Biochemist: The target is a DUF6197 family protein from Nocardia: MSIKANLTTALELVNAGWAKGNVYDSGCYCLLGAIAAARTGLRGREFQDWHYHYHTDSAYNVTPEVELVAEVAATEFPGRGDGEYLADQVYRFNDNPDTQQADVVRVLAKAIEAAGE

The starting nanobody, numbered sequentially along its chain, is: QVQLVESGGGSAQPGGSLRLSCAVSGSTSSIWFMGWFRQAPGKQRELVARISSRTGRINYADSVKGRFTISRDNGWNTVYLQSNSLKPEDSAVYYCNVISADLANGDYDEYWGQGTQVTVSS

Backbone model:
């Protein structure tokens, strides 16, 4: 499995439509949701149904991609995503009042760079 | 390659405890995550607990938080799951899981044990 490929796909999803307050909404994905959709290959309603059933206990919330993104978000935008667990750090960064789509794109771009090549 | 062998499964009464162990062998220098998943009949495999070798951070499923404790030895050759206050809904096959990755390479592999059954009486 490729960290860089999955983060690149997540970046494409966020660029096409970014969601705040929801993992998925009408073709738009939040940061955590975009990574999960990239890793699963699921999109739209199939992704929404999958996430609804597995979002708290899924392996897709604790992965190398999520850990890299959490680290980058903490470095680039300190104080926006506090939490004990990786998923909390990422979704709280995404949903922070100051966070905009460009910030999420920047975090993904830097995480892709950190994944090598 | 990485090979995983679980042990410590078995039967317990409600409120009882079991300690699961996973022996990790092979090329262990690139371990990123070690953890435990479980799968009950008719359900999808779900994360129970996972620990990062990179950050030391631990993640638990909400259903086991406060009852289960993941740990490992200093060499990352063994990962443990101390399972306390067991409930019938904890009955499942428990799988050891390892993610091996080199950040400079950008690729990772996921390895699974064969599983160990945990059965908690109803």
């Amino acid at each position: 499995m490729s960290i860089k490929a999955n983060l690149t796909t997540a970046l494409e999803l966020v660029n096409a439509g970014w969601a705040k307050g929801n993992v998925y909404d009408s073709g738009c994905y939040c940061l955590l949701g975009a990574i999960a959709a990239a890793r699963t290959g699921l999109r739209g309603r199939e992704f929404q149904d999958w996430h609804y059933h597995y979002h708290t206990d899924s392996a897709y919330n604790v992965t190398p991609e999520v850990e890299l993104v959490a680290e980058v978000a903490a470095t680039e935008f300190p104080g926006r995503g506090d939490g004990e667990y990786l998923a909390d750090q990422v979704y709280r960064f995404n949903d922070n009042p100051d966070t905009q789509q460009a910030d999420v794109v920047r975090v993904l771009a830097k995480a892709i760079e950190a994944a090598g090549e | 390659q990485v090979q995983l062998v679980e042990s410590g499964g078995g039967s317990a009464q409600p409120g009882g405890s079991l300690r699961l162990s996973c022996a990790v062998s092979g090329s262990t220098s690139s371990i990123w995550f070690m953890g435990w998943f479980r799968q009950a009949p008719g359900k999808q495999r779900e994360l129970v607990a996972r620990i990062s070798s990179r950050t030391g951070r631990i993640n638990y499923a909400d259903s086991v938080k406060g009852r289960f404790t993941i740990s490992r030895d200093n060499g990352w050759n063994t990962v443990y799951l101390q399972s306390n206050s067991l409930k019938p809904e904890d009955s499942a096959v428990y799988y050891c899981n390892v993610i091996s990755a080199d950040l400079a390479n950008g690729d990772y592999d996921e390895y699974w044990g064969q599983g160990t059954q945990v059965t908690v009486s109803s």

Structural biologist: Every structure and outcome here is a computed prediction, with nothing measured in a lab.

Biochemist: What does p.Ser52Thr do in the nanobody's CDR2?

Structural biologist: Ser52 hydrogen-bonds to the target's Glu67. The variant is a far poorer predicted binder, with no reliable placement. Threonine keeps the hydroxyl, so its extra methyl may crowd the site.

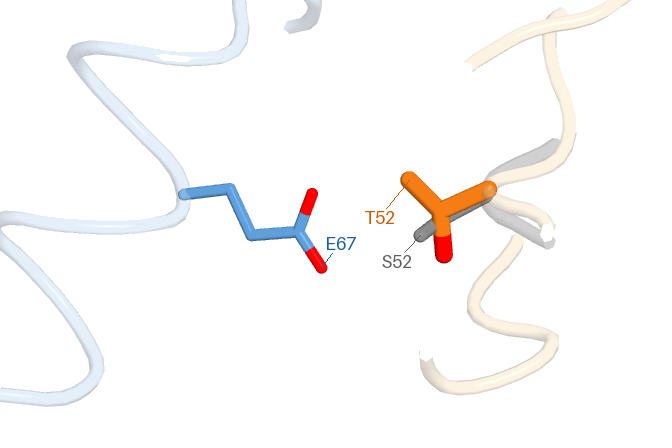
The p.Ser52Thr site beside target Glu67, with the old side chain gray, the new one orange and target residues blue. In every panel, a dashed line is a polar contact in that particular model; only those that persist from model to model count as bonds in the text.

Biochemist: What about p.Phe33Met + p.Ser52Arg + p.Gly106Thr?

Structural biologist: Phe33 in CDR1 rests on target Val62, Thr63, Pro64 and Glu67. Ser52 bonds to Glu67, and Gly106 in CDR3 pairs backbones with target Ile3. This comes out far behind in the prediction, without a trustworthy pose. Arginine could overfill position 52, though no mutation is isolated.

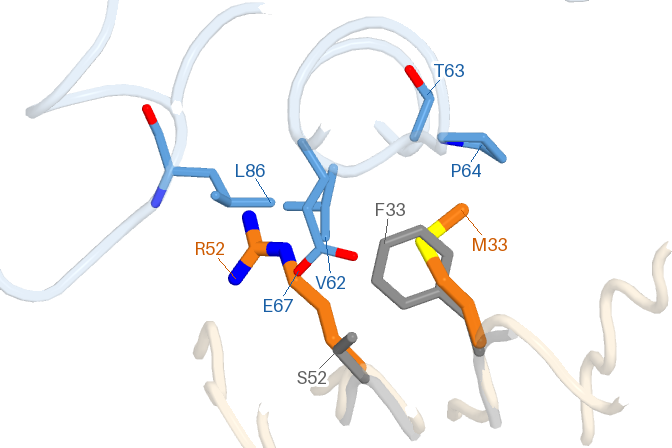
p.Phe33Met and p.Ser52Arg, laid onto the earlier pose, with target Val62, Pro64 and Glu67.

Biochemist: And p.Arg54Lys?

Structural biologist: Arg54 in CDR2 forms a salt bridge with target Glu71. The prediction is about level, so the baseline stays. Lysine loses the bridge and only grazes target Glu67, suggesting the bridge is dispensable here.

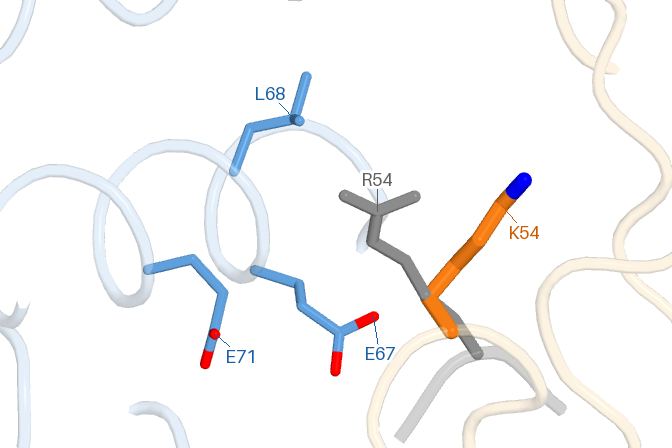
p.Arg54Lys with target Glu67, Leu68 and Glu71.

Biochemist: How does p.Gly106Ser fare?

Structural biologist: Gly106 meets target Ile3 through its backbone. The variant is a better predicted binder and becomes the baseline. Serine keeps that bond and adds one to the target's Lys4 backbone, while binder Tyr60 gains a backbone bond to target Tyr85. The small hydroxyl may help secure the target's N-terminus.

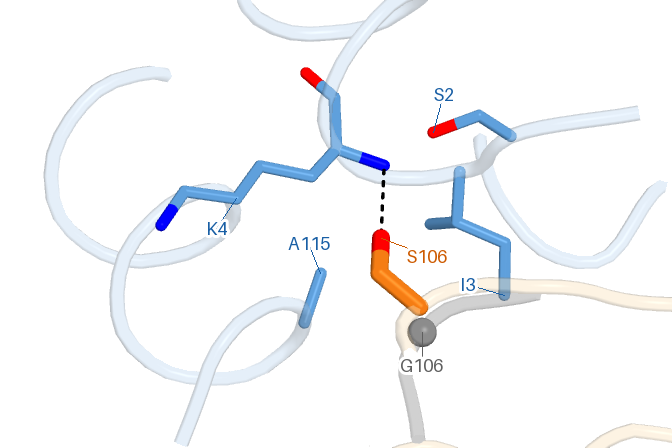
p.Gly106Ser with target Ser2, Ile3, Lys4 and Ala115.

Biochemist: What happens with p.Trp32His + p.Ile58Val + p.Tyr108Gln?

Structural biologist: Trp32 in CDR1 covers target Ile3 and Pro64 and bonds to Glu67. Ile58 in CDR2 brushes target Glu84. Tyr108 in CDR3 lies against target Met1, Ile3, Pro64 and Glu65, hydrogen-bonding to Arg39, Glu65 and the Met1 backbone. The prediction puts this far behind. The hydrogen bonds survive and Val58 stays marginal, but His32 leaves Ile3 and Gln108 stops packing against Glu65. Lost aromatic surface is a plausible cause.

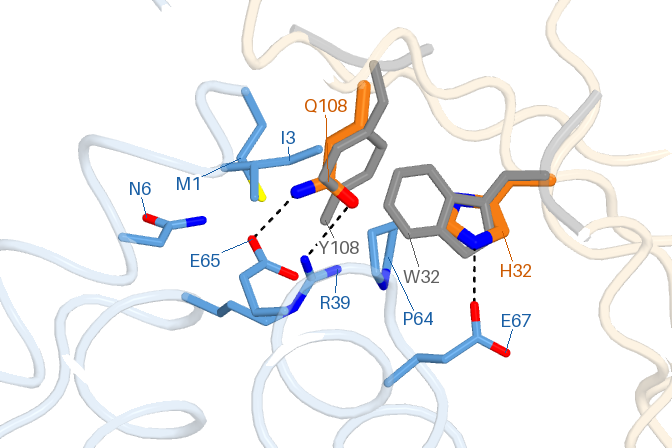
p.Tyr108Gln and p.Trp32His with target Met1, Ile3, Arg39, Pro64, Glu65 and Glu67.

Biochemist: And p.Phe33His + p.Asn59Tyr + p.Tyr108Asn?

Structural biologist: Phe33 and Tyr108 both contact target Pro64 and its neighbors. Asn59 in CDR2 touches target Val62 and Tyr85 and bonds to the Leu86 backbone. This is a much poorer predicted binder, with no dependable pose. Smaller, more polar residues may cover Pro64 badly, but the blame cannot be divided.

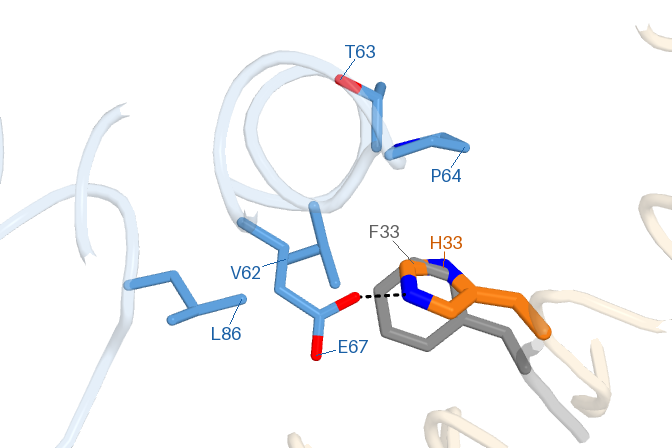
p.Phe33His with target Val62, Thr63, Pro64, Glu67 and Leu86.

Biochemist: What does p.Thr55Ser change?

Structural biologist: Thr55 in CDR2 leans on target Glu67 and hydrogen-bonds to it. The prediction hardly moves, and threonine stays. Serine keeps the bond without the packing, so the methyl seems expendable.

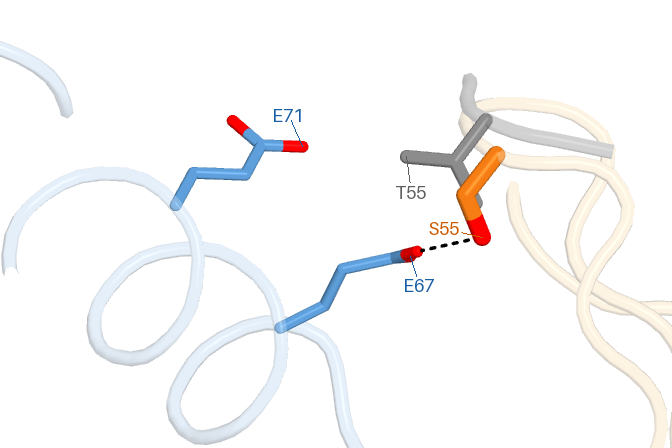
p.Thr55Ser with target Glu67 and Glu71.

Biochemist: What about p.Thr55Asn + p.Ile99Val + p.Leu103Phe?

Structural biologist: Thr55 bonds to target Glu67. In CDR3, Ile99 meets target Pro64, and Leu103 skims Ile3 and the target's C-terminus. The variant comes out behind in the prediction. Asn55 switches to target Glu71, Val99 keeps Pro64, and Phe103 only grazes Glu117. Binder Arg50 and Asn59 lose contacts with target Val62. Those losses may outweigh new salt bridges elsewhere.

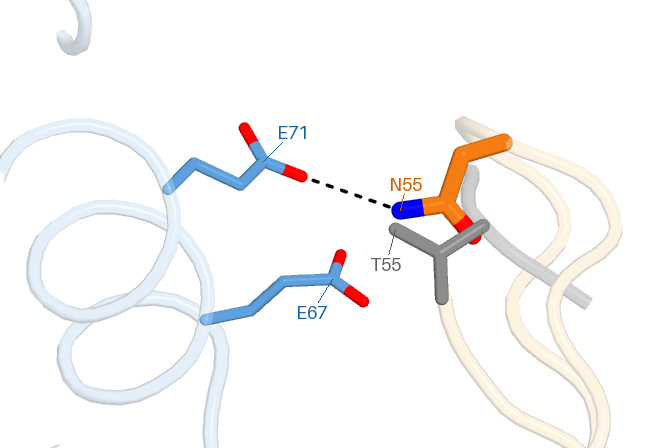
p.Thr55Asn with target Glu67 and Glu71.

Biochemist: And p.Thr55Arg + p.Arg57His + p.Tyr108Val?

Structural biologist: Thr55 engages target Glu67, while Arg57 in CDR2 touches target Leu86 and bonds to the Glu84 backbone. Tyr108 links the target's N-terminus to Pro64 and Glu65. Predicted binding is far poorer, and the placement is uncertain. Valine lacks tyrosine's reach and hydroxyl, though either CDR2 mutation could also matter.

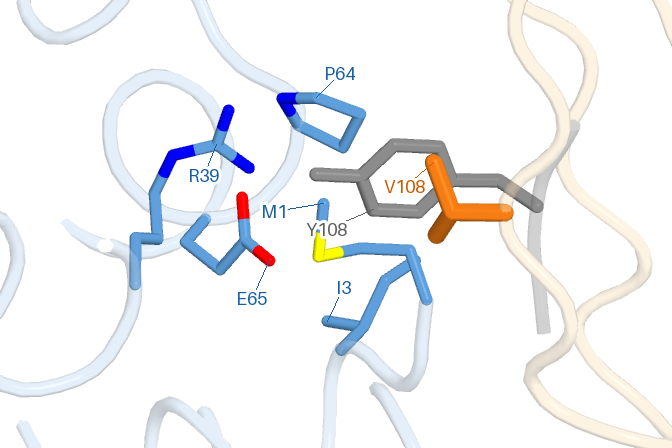
p.Tyr108Val, laid onto the earlier pose, with target Met1, Ile3, Arg39, Pro64 and Glu65.

Biochemist: How does p.Asn59Phe + p.Ala104Asn + p.Asp107Val do?

Structural biologist: Asn59 meets target Val62, Tyr85 and the Leu86 backbone. In CDR3, Ala104 has no lasting contact and Asp107 brushes target Met1 and Ser2. This comes out ahead in the prediction and becomes the baseline. Phe59 gives up the hydrogen bond but lies against target Ser58, Val62 and Tyr85. Asn104 and Val107 make no steady contact, and Ser106 loses its bond to target Lys4. A ring plausibly suits this partly hydrophobic patch, although it is not tested alone.

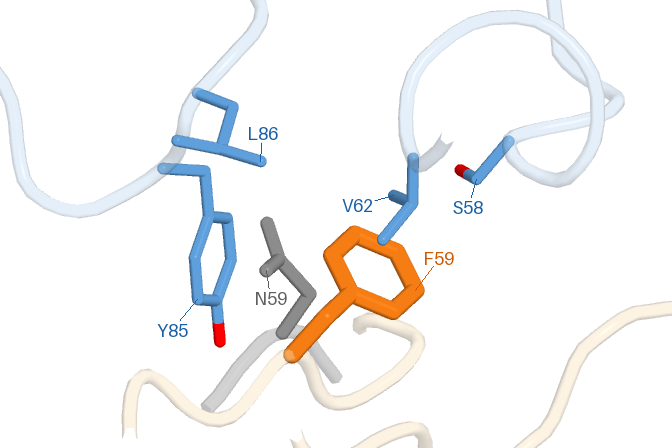
p.Asn59Phe with target Ser58, Val62, Tyr85 and Leu86.

Biochemist: What about p.Asn105Glu?

Structural biologist: Asn105 in CDR3 has no persistent target contact. The prediction is essentially unchanged, as is the baseline. Glutamate finds no partner either, which probably explains why its charge is tolerated.

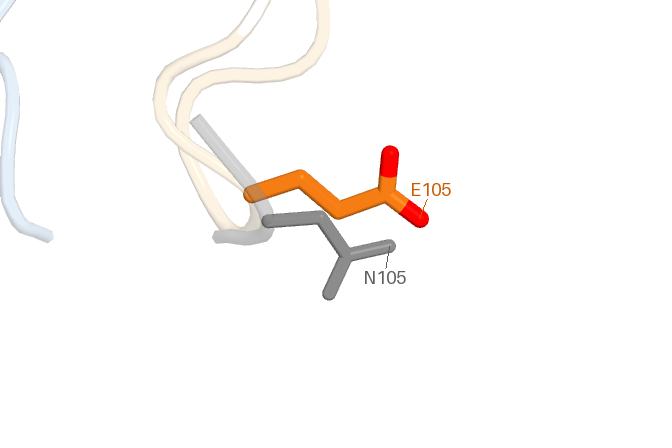
p.Asn105Glu, with no target residue near enough to draw.

Biochemist: And p.Trp32Arg + p.Phe59Asn + p.Ala101Val?

Structural biologist: Trp32 covers target Ile3, Pro64 and Leu68 and bonds to Glu67. Phe59 contacts target Ser58, Val62 and Tyr85, and Ala101 in CDR3 touches target Ile3. The variant falls far behind in the prediction, with no credible pose. Earlier baselines accommodate Asn59, so suspicion falls more on charge at position 32 or crowding at 101.

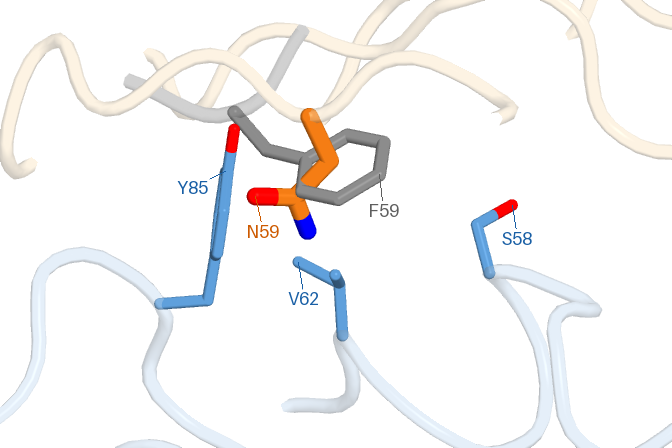
p.Phe59Asn with target Ser58, Val62 and Tyr85.

Biochemist: What does p.Ser106Gly do?

Structural biologist: Ser106 now only skims target Met1, Ser2 and Lys4. The two designs are roughly level in the prediction, so serine stays. Glycine restores the backbone bond with target Ile3. Serine's earlier advantage apparently depends on its surroundings.

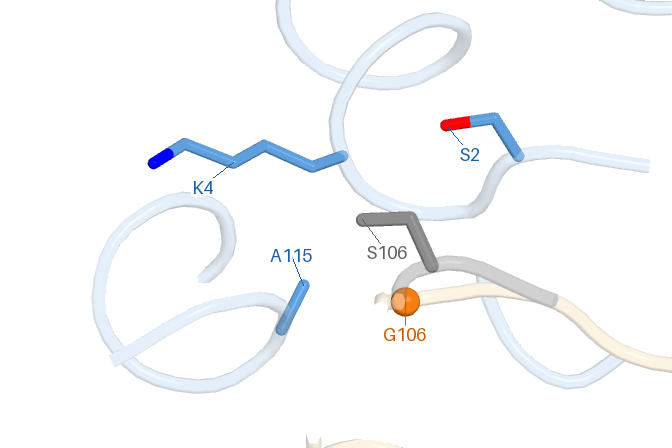
p.Ser106Gly with target Ser2, Lys4 and Ala115.

Biochemist: What about p.Thr28Ile + p.Phe33Leu + p.Thr55Ser?

Structural biologist: Thr28 in CDR1 has no steady contact, Phe33 spans target Val62, Thr63, Pro64 and Glu67, and Thr55 bonds to Glu67. This is a far poorer predicted binder. Ile28 stays uninvolved and Ser55 keeps the bond, but Leu33 reaches only Thr63 and Pro64. Since Ser55 alone is neutral on an earlier baseline, losing the broad ring is the likeliest cause.

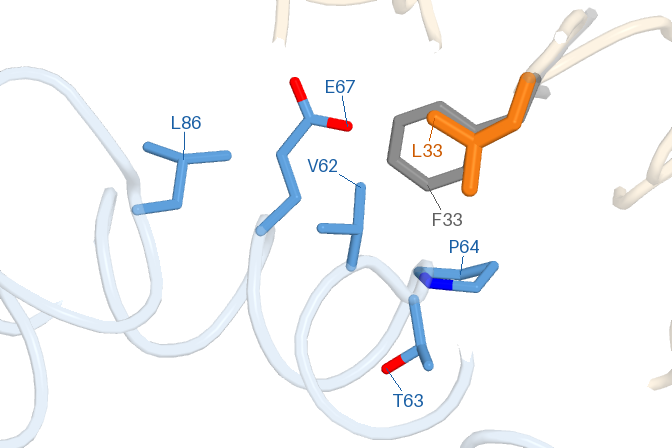
p.Phe33Leu with target Val62, Thr63, Pro64, Glu67 and Leu86.

Biochemist: And p.Trp32Tyr?

Structural biologist: Trp32 contacts target Ile3, Pro64, Leu68 and Glu67. The prediction places the variant far behind. Tyrosine keeps Pro64 and the Glu67 bond but misses Ile3 and Leu68, and binder Phe37 loses target Ala59. The larger indole seems necessary to span the hydrophobic patch.

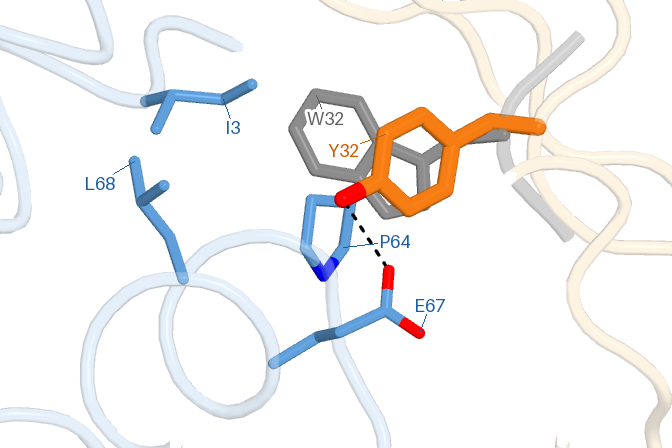
p.Trp32Tyr with target Ile3, Pro64, Glu67 and Leu68.

Biochemist: How does p.Thr55Ser + p.Arg57Asn + p.Ser106Gly fare?

Structural biologist: Thr55 bonds to target Glu67. Arg57 now only brushes target Glu67, Glu84, Leu86 and Gln89, and Ser106 skims the target's N-terminus. The variant is a better predicted binder and becomes the baseline. Ser55 keeps its bond, and Gly106 pairs with target Ile3. Asn57 bonds to the target's Glu84 backbone and rests on Leu86, which binder Phe33 also reaches. The shorter amide may settle more readily than arginine. The other mutations are each neutral alone, which points to Asn57, though the combination may be what matters.

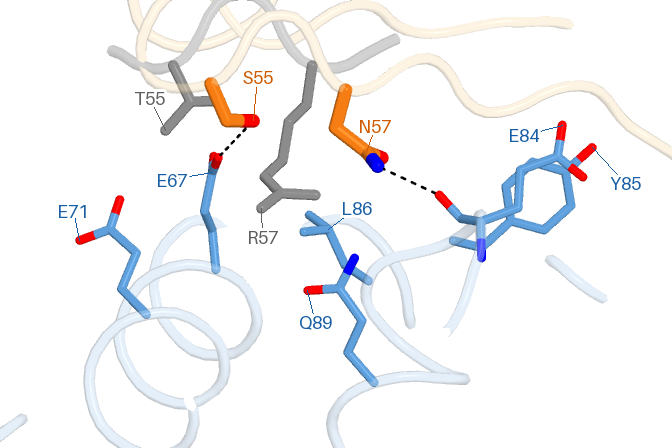
p.Arg57Asn and p.Thr55Ser with target Glu67, Glu84, Tyr85 and Leu86.

Biochemist: Which design is best overall?

Structural biologist: That one, a far better predicted binder than the start, with a confidently modelled interface. It carries p.Thr55Ser + p.Arg57Asn + p.Asn59Phe + p.Ala104Asn + p.Asp107Val and reads: QVQLVESGGGSAQPGGSLRLSCAVSGSTSSIWFMGWFRQAPGKQRELVARISSRSGNIFYADSVKGRFTISRDNGWNTVYLQSNSLKPEDSAVYYCNVISADLNNGVYDEYWGQGTQVTVSS

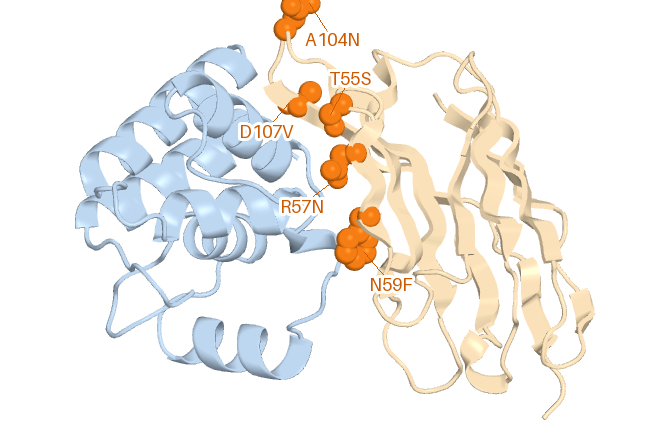
The final complex, with the target pale blue, the binder pale orange and side chains differing from the start as orange spheres.

Biochemist: What does this target want from a binder?

Structural biologist: The predictions favor large aromatics around target Pro64. Binder Trp32 reaches Ile3 and Leu68, Phe33 covers Val62 and Thr63, and Tyr108 connects Met1 with Glu65. Target Glu67 suits small hydroxyl donors, with serine at binder position 52 and serine or threonine at 55. Binder Phe59 against target Val62 and Tyr85, and Asn57 by Glu84 and Leu86, are favored within combinations. Glycine or serine serves at binder position 106, while 54 tolerates lysine and 105 glutamate.

The predictions most clearly disfavor replacing Trp32 with a smaller ring or adding even a methyl to Ser52. Replacing Phe33 or Tyr108 also looks risky, though that evidence comes only from combined mutations.